Side chains at a nanobody interface with a bacterial sugar transferase domain

A lysine projects from a helix of the target, and aspartates from the nanobody's CDR2 loop meet its positive charge. Beside it, the CDR3 loop lies along a target strand and pairs with it, backbone to backbone. The target is a bacterial nucleotide-diphospho-sugar transferase domain-containing protein, and the binder is a 124-residue nanobody.

Target sequence: MEFPLLISFYTKNTIYEKEIEDLVASCKALQLELYVEGRADLGSWEYNCCQKPLFILECLEKFKRPLLWVDADAMILKKPPFIFGDIDLAIYFNNFQNKLARTGTIYLRPTQETLRFVKLWHETCQGKIIRKEEFPYPDQTVFSELLYANRDLKIGQLPIQYTQVFDKDLLPFENSCIIHFQSSRTALMDPIFWKHLSGKELKLMRMEVSQNLR

Starting binder sequence: QVQLVESGGGLVQAGGSLRLSCAASGRTSSIKVMGWFRRAPGKEREFVATIDWSDGSTFYTDSVKGRFTISRDHAKNTVSLQMNSLRPEDTAVYYCAATDHYYTGTRGLGLDYWGQGTRVTVSA

The predicted pose of the binder on its target:
């Protein structure tokens, strides 16, 4: 099975414009195929996050091949294998008992069931925003709710090494494939954490990880 | 809107060399990737090479590695393809392509702007 096309987007005129350069560089160091768009800032983090299902749907229709979605603040440390049988998509379940899926990394095949699910994911996110429903991690919460209600989608399990959160998962970086830095948490959305970790410090942590790709 | 104009095509004997050039004009400041594709008679368009505009990283299709070199000139907004050790199977119309997105794929679907093409004929 051919390696999937890595896709992402970043929000223009935000911290993600700089951080996407690290993702792109990590992909190039591993000679991975990638397609990354810059998109307009929609005025809130929640609205920008809910562009994710729309972008994924557009890429599925455009490229008609397996895709690997990663969030803009990720870095690829190693080329992860994607060895699955008859599945529509694969994702890591953060805790299987509560069935919360990590949408920072998603492997997708361009099947009819995948397109139907991603379209519903997008429409549901938009609906919640329009109704001003409060929800943490808007794309992830909606994805997880729809995943557990769905009976037709064939779902694979990603290893934690494909979606490591840099400061929460106790996995040495040399044993990981894809690391997420969750920059919204450290730079924009968590003032207590931001007080202890400046943008310069976060950049230095990302640079240290990048050196392992030499 | 970006316009791409290729030049440098022509007739050359096998084993010879040819240099293609592609000039970009219009809204070029946002271009992130430029490259070359080719279409041989009766065949589908295929990837040849790309270059990242900012960091100069390159990707080549296997059949041209070691023979073709893609390069960029920021001052002239041009990309060039130096083609050495040409073979009859390199005969094709060569198209310049570009995009405002980060793209390293080998399919034309990720490229937004296309030139009209320049013909290269390699005689036996």
């Amino acid at each position: 099975m051919e390696f999937p096309l890595l896709i992402s987007f970043y929000t223009k005129n935000t911290i993600y414009e700089k951080e996407i350069e690290d993702l792109v560089a990590s992909c190039k160091a591993l000679q991975l195929e990638l397609y990354v768009e810059g998109r307009a800032d929609l005025g809130s983090w929640e609205y920008n996050c809910c562009q994710k299902p729309l972008f994924i749907l557009e890429c599925l229709e455009k490229f008609k091949r397996p895709l690997l979605w990663v969030d803009a603040d990720a870095m690829i440390l190693k080329k992860p294998p994607f060895i699955f049988g008859d599945i529509d998509l694969a994702i890591y379940f953060n805790n299987f008992q509560n069935k919360l899926a990590r949408t920072g990394t998603i492997y997708l095949r361009p099947t009819q069931e995948t397109l139907r699910f991603v379209k519903l994911w997008h429409e549901t996110c938009q609906g919640k925003i329009i109704r001003k429903e409060e929800f943490p991690y808007p794309d992830q919460t909606v994805f997880s709710e729809l995943l557990y209600a769905n009976r037709d989608l064939k779902i694979g399990q990603l290893p934690i090494q494909y979606t490591q959160v840099f400061d929460k998962d106790l996995l040495p970086f040399e044993n990981s494939c894809i690391i997420h830095f969750q920059s919204s948490r450290t730079a924009l959305m968590d003032p207590i954490f931001w007080k202890h970790l400046s943008g310069k410090e976060l950049k230095l942590m990302r640079m240290e990880v990048s050196q392992n790709l030499r | 809107q970006v316009q791409l104009v290729e030049s440098g095509g022509g007739l050359v004997q096998a084993g010879g060399s040819l240099r293609l050039s592609c000039a970009a004009s219009g809204r070029t400041s946002s271009i992130k990737v430029m490259g070359w594709f080719r279409r041989a008679p009766g065949k589908e368009r295929e990837f040849v090479a790309t270059i990242d505009w900012s960091d100069g990283s390159t990707f080549y299709t296997d059949s041209v590695k070691g023979r073709f070199t893609i390069s960029r000139d920021h001052a002239k907004n041009t990309v060039s393809l130096q083609m050495n050790s040409l073979r009859p199977e390199d005969t094709a119309v060569y198209y310049c392509a570009a995009t405002d997105h980060y793209y390293t794929g080998t399919r034309g679907l990720g490229l937004d702007y296309w030139g009209q093409g320049t013909r290269v004929t390699v005689s036996a």

Every structure and binding outcome here is a computed prediction, and none has been measured. Residues are numbered sequentially along each chain, not by an antibody scheme. Each variant is built on and compared with the current lead, which at first is the starting design.

1. The binder's Asp55, in CDR2, forms a salt bridge with that target lysine, Lys28. Is the Asp55 to Ser variant predicted to bind worse? Yes, worse. Serine keeps no lasting contact with the target. It is shorter and uncharged, so the missing salt bridge is the likely cost. The starting design remains the current lead.

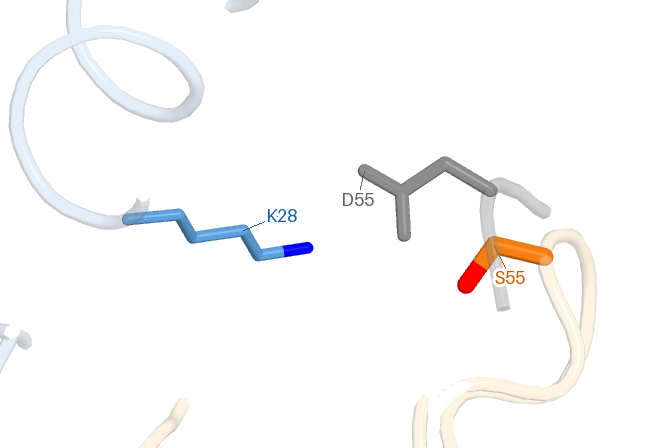
Asp55 to Ser near target Lys28, with the old side chain in gray, the new one in orange and the target in blue. In every panel, a dashed line is a polar contact in that particular model; the description keeps to bonds found in a majority of the models.

2. Gly105, in the binder's CDR3, only grazes target Glu33 and Leu34. What is the predicted effect of Gly105 to Asp on binding? Neutral. The aspartate rests against target Leu5 and forms a salt bridge with Arg65, but it also sits near the negative Glu33, and binder Thr104 stops packing against target Leu34. Gains and losses seem to cancel, and the change is not kept.

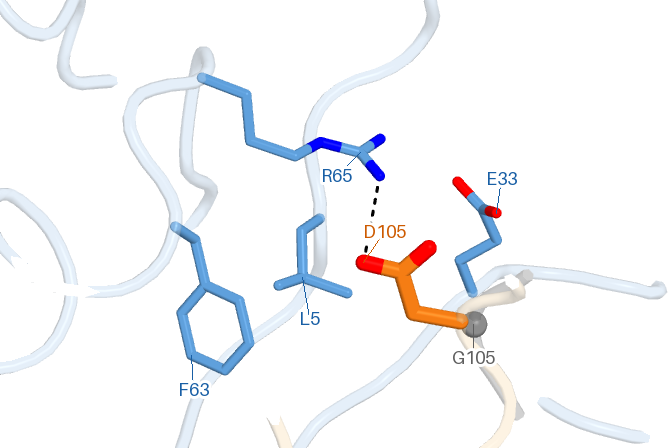
Gly105 to Asp, with target Leu5, Glu33, Phe63 and Arg65.

3. The binder's His101, in CDR3, lies against Tyr35 and Glu37 of the target strand. Briefly, what should we expect from His101 to Leu? It is expected to diminish binding greatly. The variant cannot be placed reliably on the target, so there are no new contacts to read. A branched, greasy side chain may be a poor substitute for a flat, polar ring beside a tyrosine and a glutamate. His101 stays.

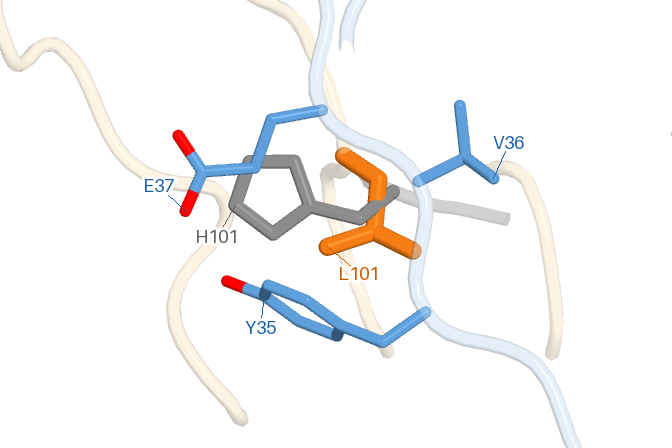
His101 to Leu, with the variant laid onto the earlier design's pose beside target Tyr35, Val36 and Glu37.

4. Further along the binder's CDR3, Gly110 brushes target Tyr35 and Phe63. Does Gly110 to Lys compromise recognition of the target? Yes, predicted recognition suffers. The lysine only just reaches target Lys62. Meanwhile binder Tyr103 comes off target Tyr35, and binder Thr106 and Leu109 lose their backbone hydrogen bonds to target Glu33 and Lys62. Such scattered losses suggest that the loop needs glycine's small size or flexibility here. The current lead is unchanged.

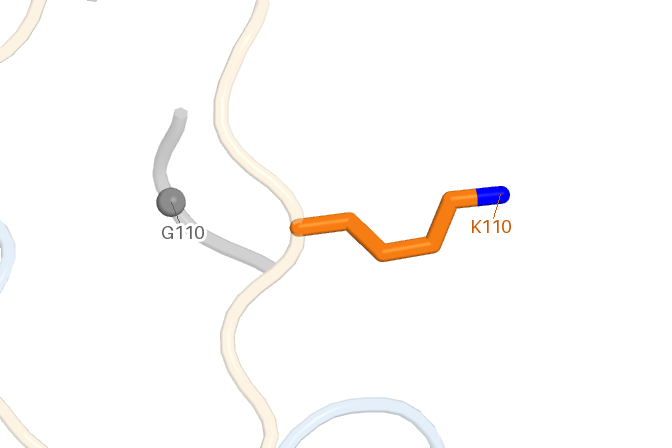
Gly110 to Lys, with the old binder laid onto the new pose and no target residue near enough to draw.

5. In the binder's CDR3, Thr106 makes a backbone hydrogen bond to target Glu33, while Gly108 has no regular partner. Suppose Thr106 to Arg and Gly108 to Asp are introduced together: what happens to binding? It is predicted to improve. Arg106 keeps the backbone bond and adds a salt bridge to Glu33, while Asp108 makes no lasting contact. The new charge pair is a plausible explanation, although neither change is tested alone. Both are carried forward in the current lead.

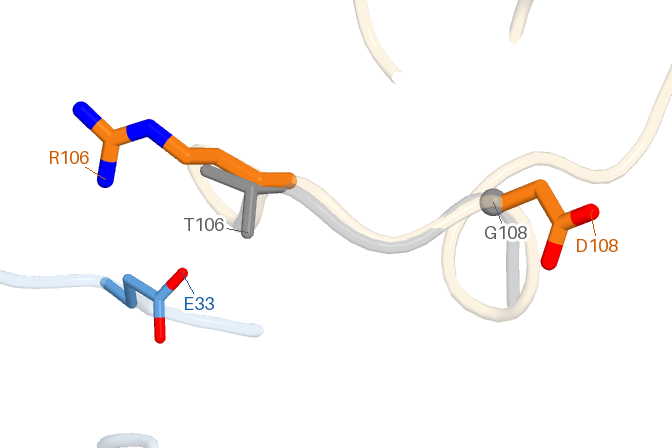
Thr106 to Arg and Gly108 to Asp, with target Glu33.

6. Back in CDR2, the binder's Ser57 hydrogen-bonds to target Lys28. Is the computed effect of Ser57 to Trp on affinity positive, negative or null? Positive. Tryptophan gives up the hydrogen bond and packs against the lysine instead. Lysine has a long hydrocarbon stem beneath its charged tip, and covering it with a broad ring probably repays the loss of a small polar contact. Trp57 joins the current lead.

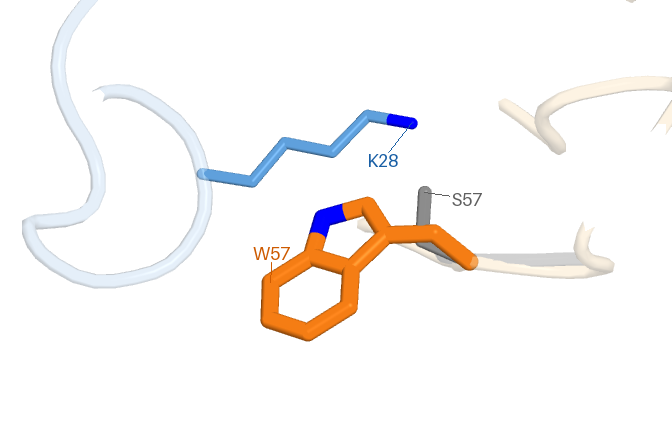
Ser57 to Trp, with target Lys28.

7. The binder's Asp52, in CDR2, forms a salt bridge with target Lys28, and its His101 rests on target Tyr35 and Glu37. Is a variant with Asp52 to Tyr and His101 to Tyr predicted to bind worse? Yes, far worse. No trustworthy arrangement of the complex emerges. Losing the negative charge and enlarging the ring at 101 could each do harm, and we cannot separate them here. Neither change is kept.

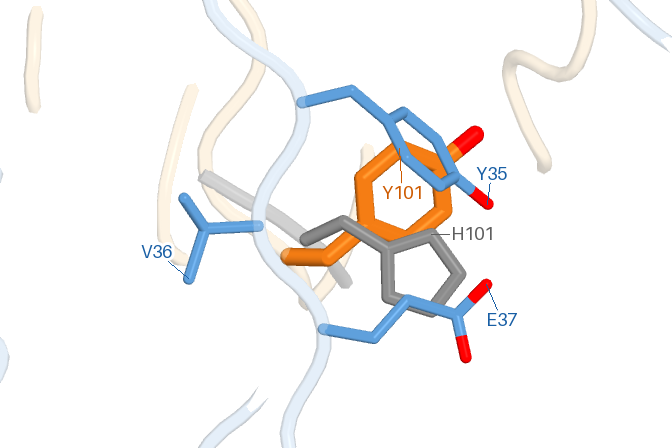
His101 to Tyr, with target Tyr35, Val36 and Glu37.

8. In CDR3, binder Tyr103 leans on target Tyr35, and binder Gly110 lightly touches Tyr35 and Phe63. What is the predicted effect of Tyr103 to Val with Gly110 to Trp? Negative, and strongly so. Valine still meets Tyr35, and tryptophan lies against target Lys62. However, binder Leu109 loses its hold on target Lys62 and Phe63, and binder Tyr102 loses a contact that the current lead makes with target Ile20. Bulk at 110 may again displace the loop, though the valine could contribute. Both changes are dropped.

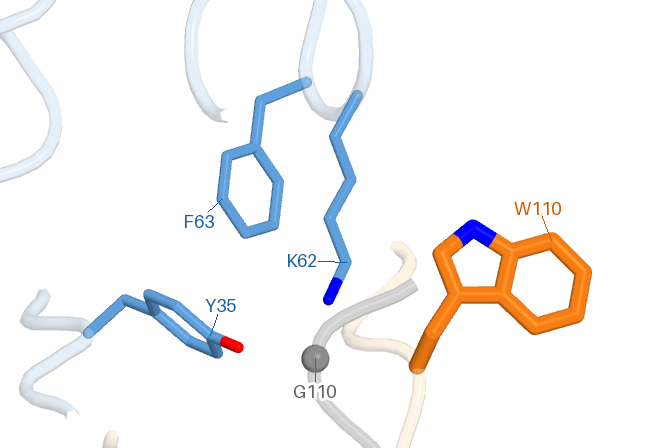
Gly110 to Trp, with target Tyr35, Lys62 and Phe63.

9. The binder's Tyr102 nestles among target Tyr10, Ile20, Val24 and Val36, and its backbone pairs with that of Val36. Binder Gly105 skims target Glu33 and Leu34. What, in short, is the expected effect of Tyr102 to Thr with Gly105 to Met? Binding is expected to fall sharply. The complex is too uncertain to show contacts. Threonine probably cannot cover the hydrophobic patch as the ring does, but methionine's share in the loss is unknown. The current lead stands.

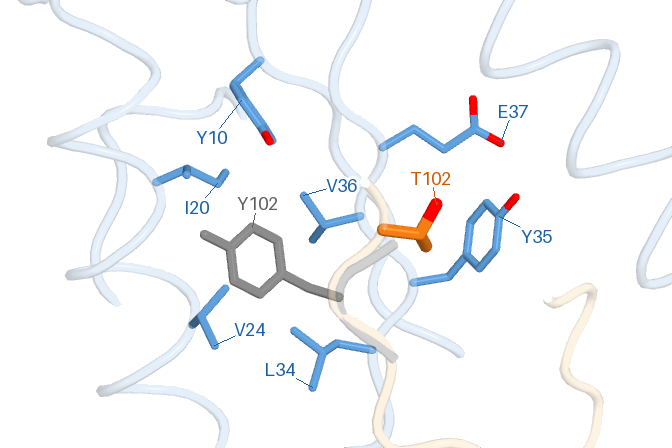
Tyr102 to Thr, with target residues including Tyr10, Ile20, Val24 and Val36.

10. Binder His101 sits on target Tyr35 and Glu37, while binder Gly110 just reaches Tyr35 and Phe63. Suppose we introduce His101 to Gly and Gly110 to Thr: what becomes of binding? It is predicted to weaken greatly, and the binder finds no dependable placement. One change removes a packing ring and the other adds a branched side chain to the loop. Both positions have been sensitive to single changes, so either could be responsible. Neither is carried forward.

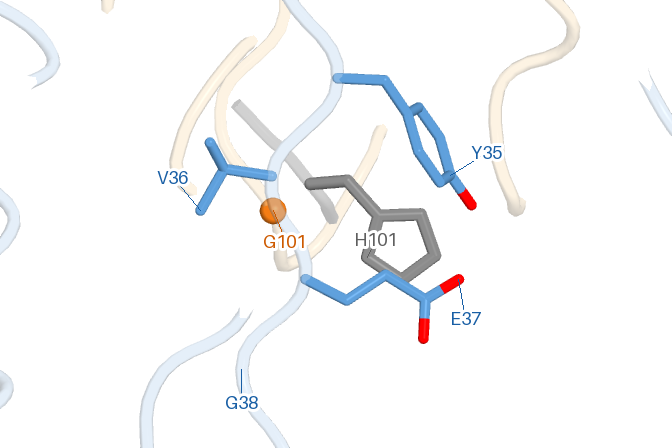
His101 to Gly, with target Tyr35, Val36, Glu37 and Gly38.

11. Consider again the salt bridge between binder Asp52 and target Lys28. Does Asp52 to Glu compromise recognition? Yes, the modelled recognition is poorer. Glutamate keeps the salt bridge and packs against the lysine, but binder Thr104 loses its own packing there. The extra methylene may disturb the fit around Lys28, which suggests that length matters as well as charge. Asp52 stays.

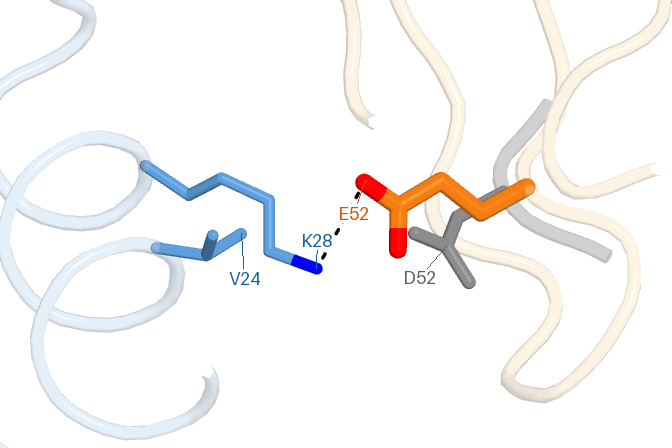
Asp52 to Glu, with target Val24 and Lys28.

12. In the current lead, Asp52 pairs with target Lys28, and Gly105 scarcely meets target Glu33 and Leu34. Is the predicted effect of Asp52 to Tyr with Gly105 to His on affinity positive, negative or null? Negative, by a wide margin. Tyrosine lies against Lys28 without a salt bridge. Histidine packs against target Leu5, Phe63 and Arg65 and hydrogen-bonds to Glu33. Yet binder Tyr103 and Thr104 lose their packing on target Tyr35 and Lys28, and binder Leu109 loses its bond to target Lys62. The new contacts apparently fail to replace the old ones, and neither change can be blamed alone. Both are set aside.

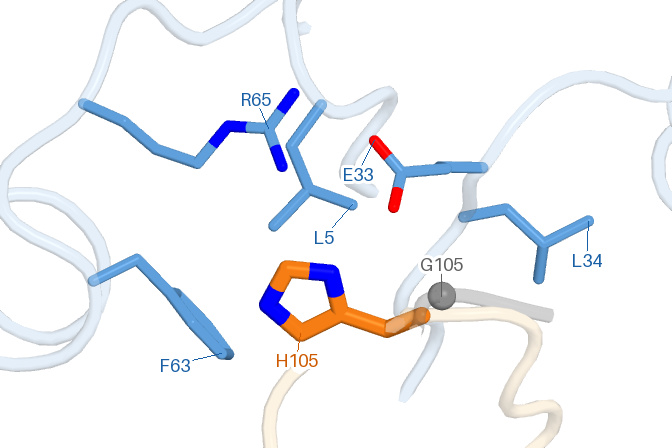
Gly105 to His, with target Leu5, Glu33, Leu34, Phe63 and Arg65.

13. The binder's Arg107, in CDR3, has no persistent target contact in the current lead. Is the Arg107 to Ser variant predicted to bind worse? No, better. Serine has no lasting partner either, so the contacts do not explain the gain. In the starting design Arg107 lies near target Arg65, which makes relief of charge repulsion one possibility. Ser107 enters the current lead.

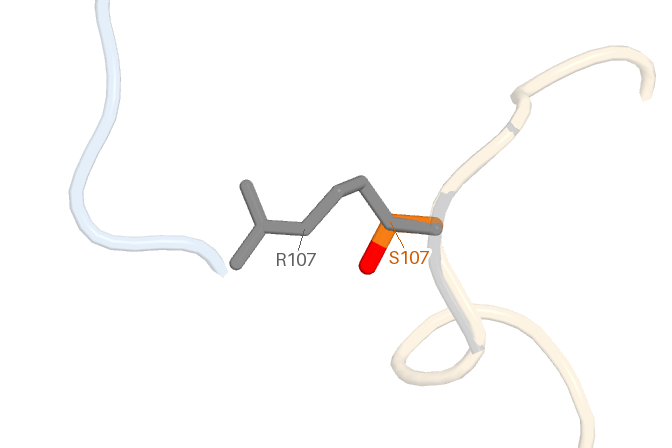
Arg107 to Ser, with no target residue close enough to draw.

14. Binder Asp55 still holds its salt bridge to target Lys28. What is the computed effect of Asp55 to Trp on binding? Negative. The ring settles against target Glu21, the salt bridge disappears, and binder Arg106 loses its backbone bond to target Glu33. Small serine and large tryptophan both fall short here, which points to the missing charge. The aspartate is retained.

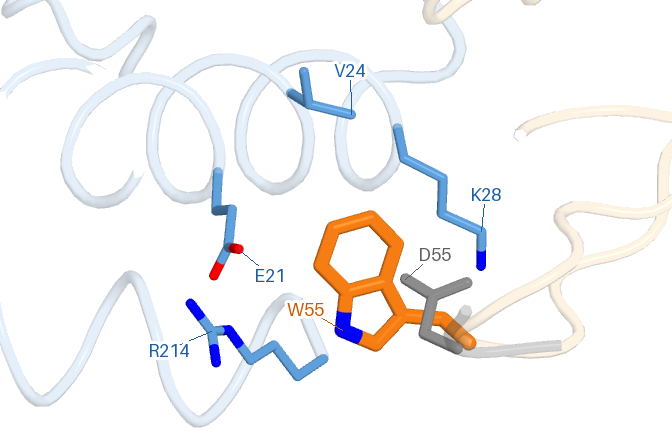
Asp55 to Trp, with target Glu21, Val24, Lys28 and Arg214.

15. The binder's Thr104, in CDR3, packs against target Lys28 and Leu34. Its hydroxyl bonds to the backbone of target Leu32 and Leu34, and its own backbone pairs with Leu34. In brief, what should we expect from Thr104 to Phe? It is expected to have essentially no effect on binding. Phenylalanine keeps the packing and the backbone pairing but has no hydroxyl. Its larger nonpolar surface may make up for the lost hydrogen bonds. The current lead keeps threonine.

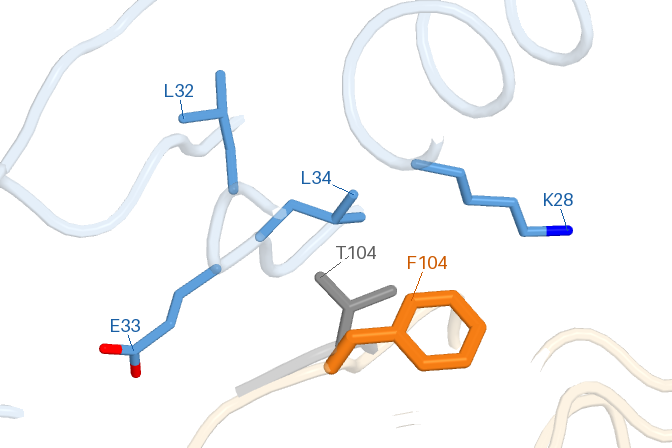
Thr104 to Phe, with target Lys28, Leu32, Glu33 and Leu34.

16. Binder Asp52 packs against target Lys28 and pairs with its charge, while binder Arg106 holds target Glu33 by a salt bridge and a backbone bond. Suppose Asp52 to Asn and Arg106 to Tyr are introduced: what happens to binding? It is predicted to become much weaker. Asparagine hardly reaches Lys28, while tyrosine keeps the backbone bond and rests on Glu33. Both positions lose their salt bridges, which probably explains the drop, though their shares are unknown. Neither change is kept.

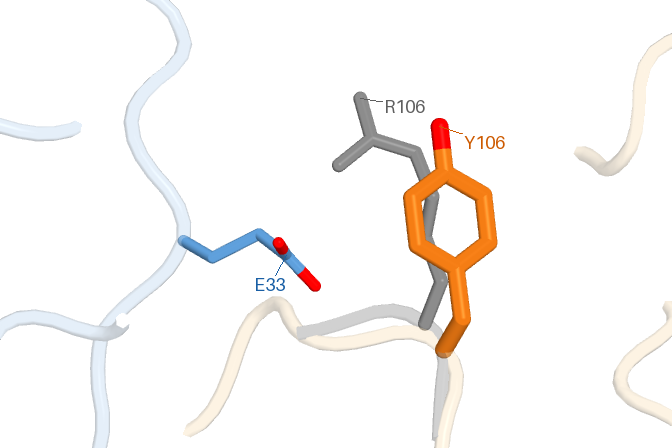
Arg106 to Tyr, with target Glu33.

The best design of the series carries Ser57 to Trp, Thr106 to Arg, Arg107 to Ser and Gly108 to Asp. It is predicted to bind far better than the start, and its interface is modelled with confidence.

Final binder sequence: QVQLVESGGGLVQAGGSLRLSCAASGRTSSIKVMGWFRRAPGKEREFVATIDWSDGWTFYTDSVKGRFTISRDHAKNTVSLQMNSLRPEDTAVYYCAATDHYYTGRSDLGLDYWGQGTRVTVSA

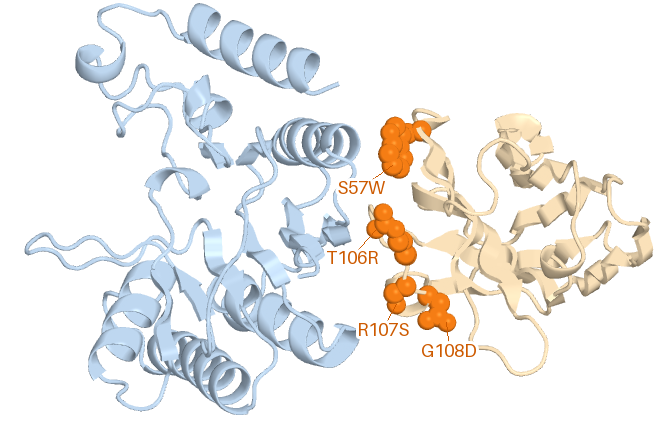
The whole final complex, with the target in pale blue, the binder in pale orange and the side chains that differ from the start as orange spheres.

So what does this target want from a binder? Around target Lys28, the predictions favor aspartates at binder positions 52 and 55 and a tryptophan at 57. Along the target strand, they favor a CDR3 with His101 and Tyr103 against Tyr35, and Tyr102 in the hydrophobic patch by Val36. Binder positions 102 and 104 supply the backbone pairing, and 104 accepts threonine or phenylalanine. The favored loop also sets Arg106, introduced together with Asp108, against target Glu33, has serine rather than arginine at 107, and rests Leu109 on target Phe63.

The predictions argue against removing the negative charges near target Lys28, lengthening binder Asp52, replacing binder His101, or giving binder position 110 a side chain. They also give little reward for a new contact when neighboring residues lose theirs.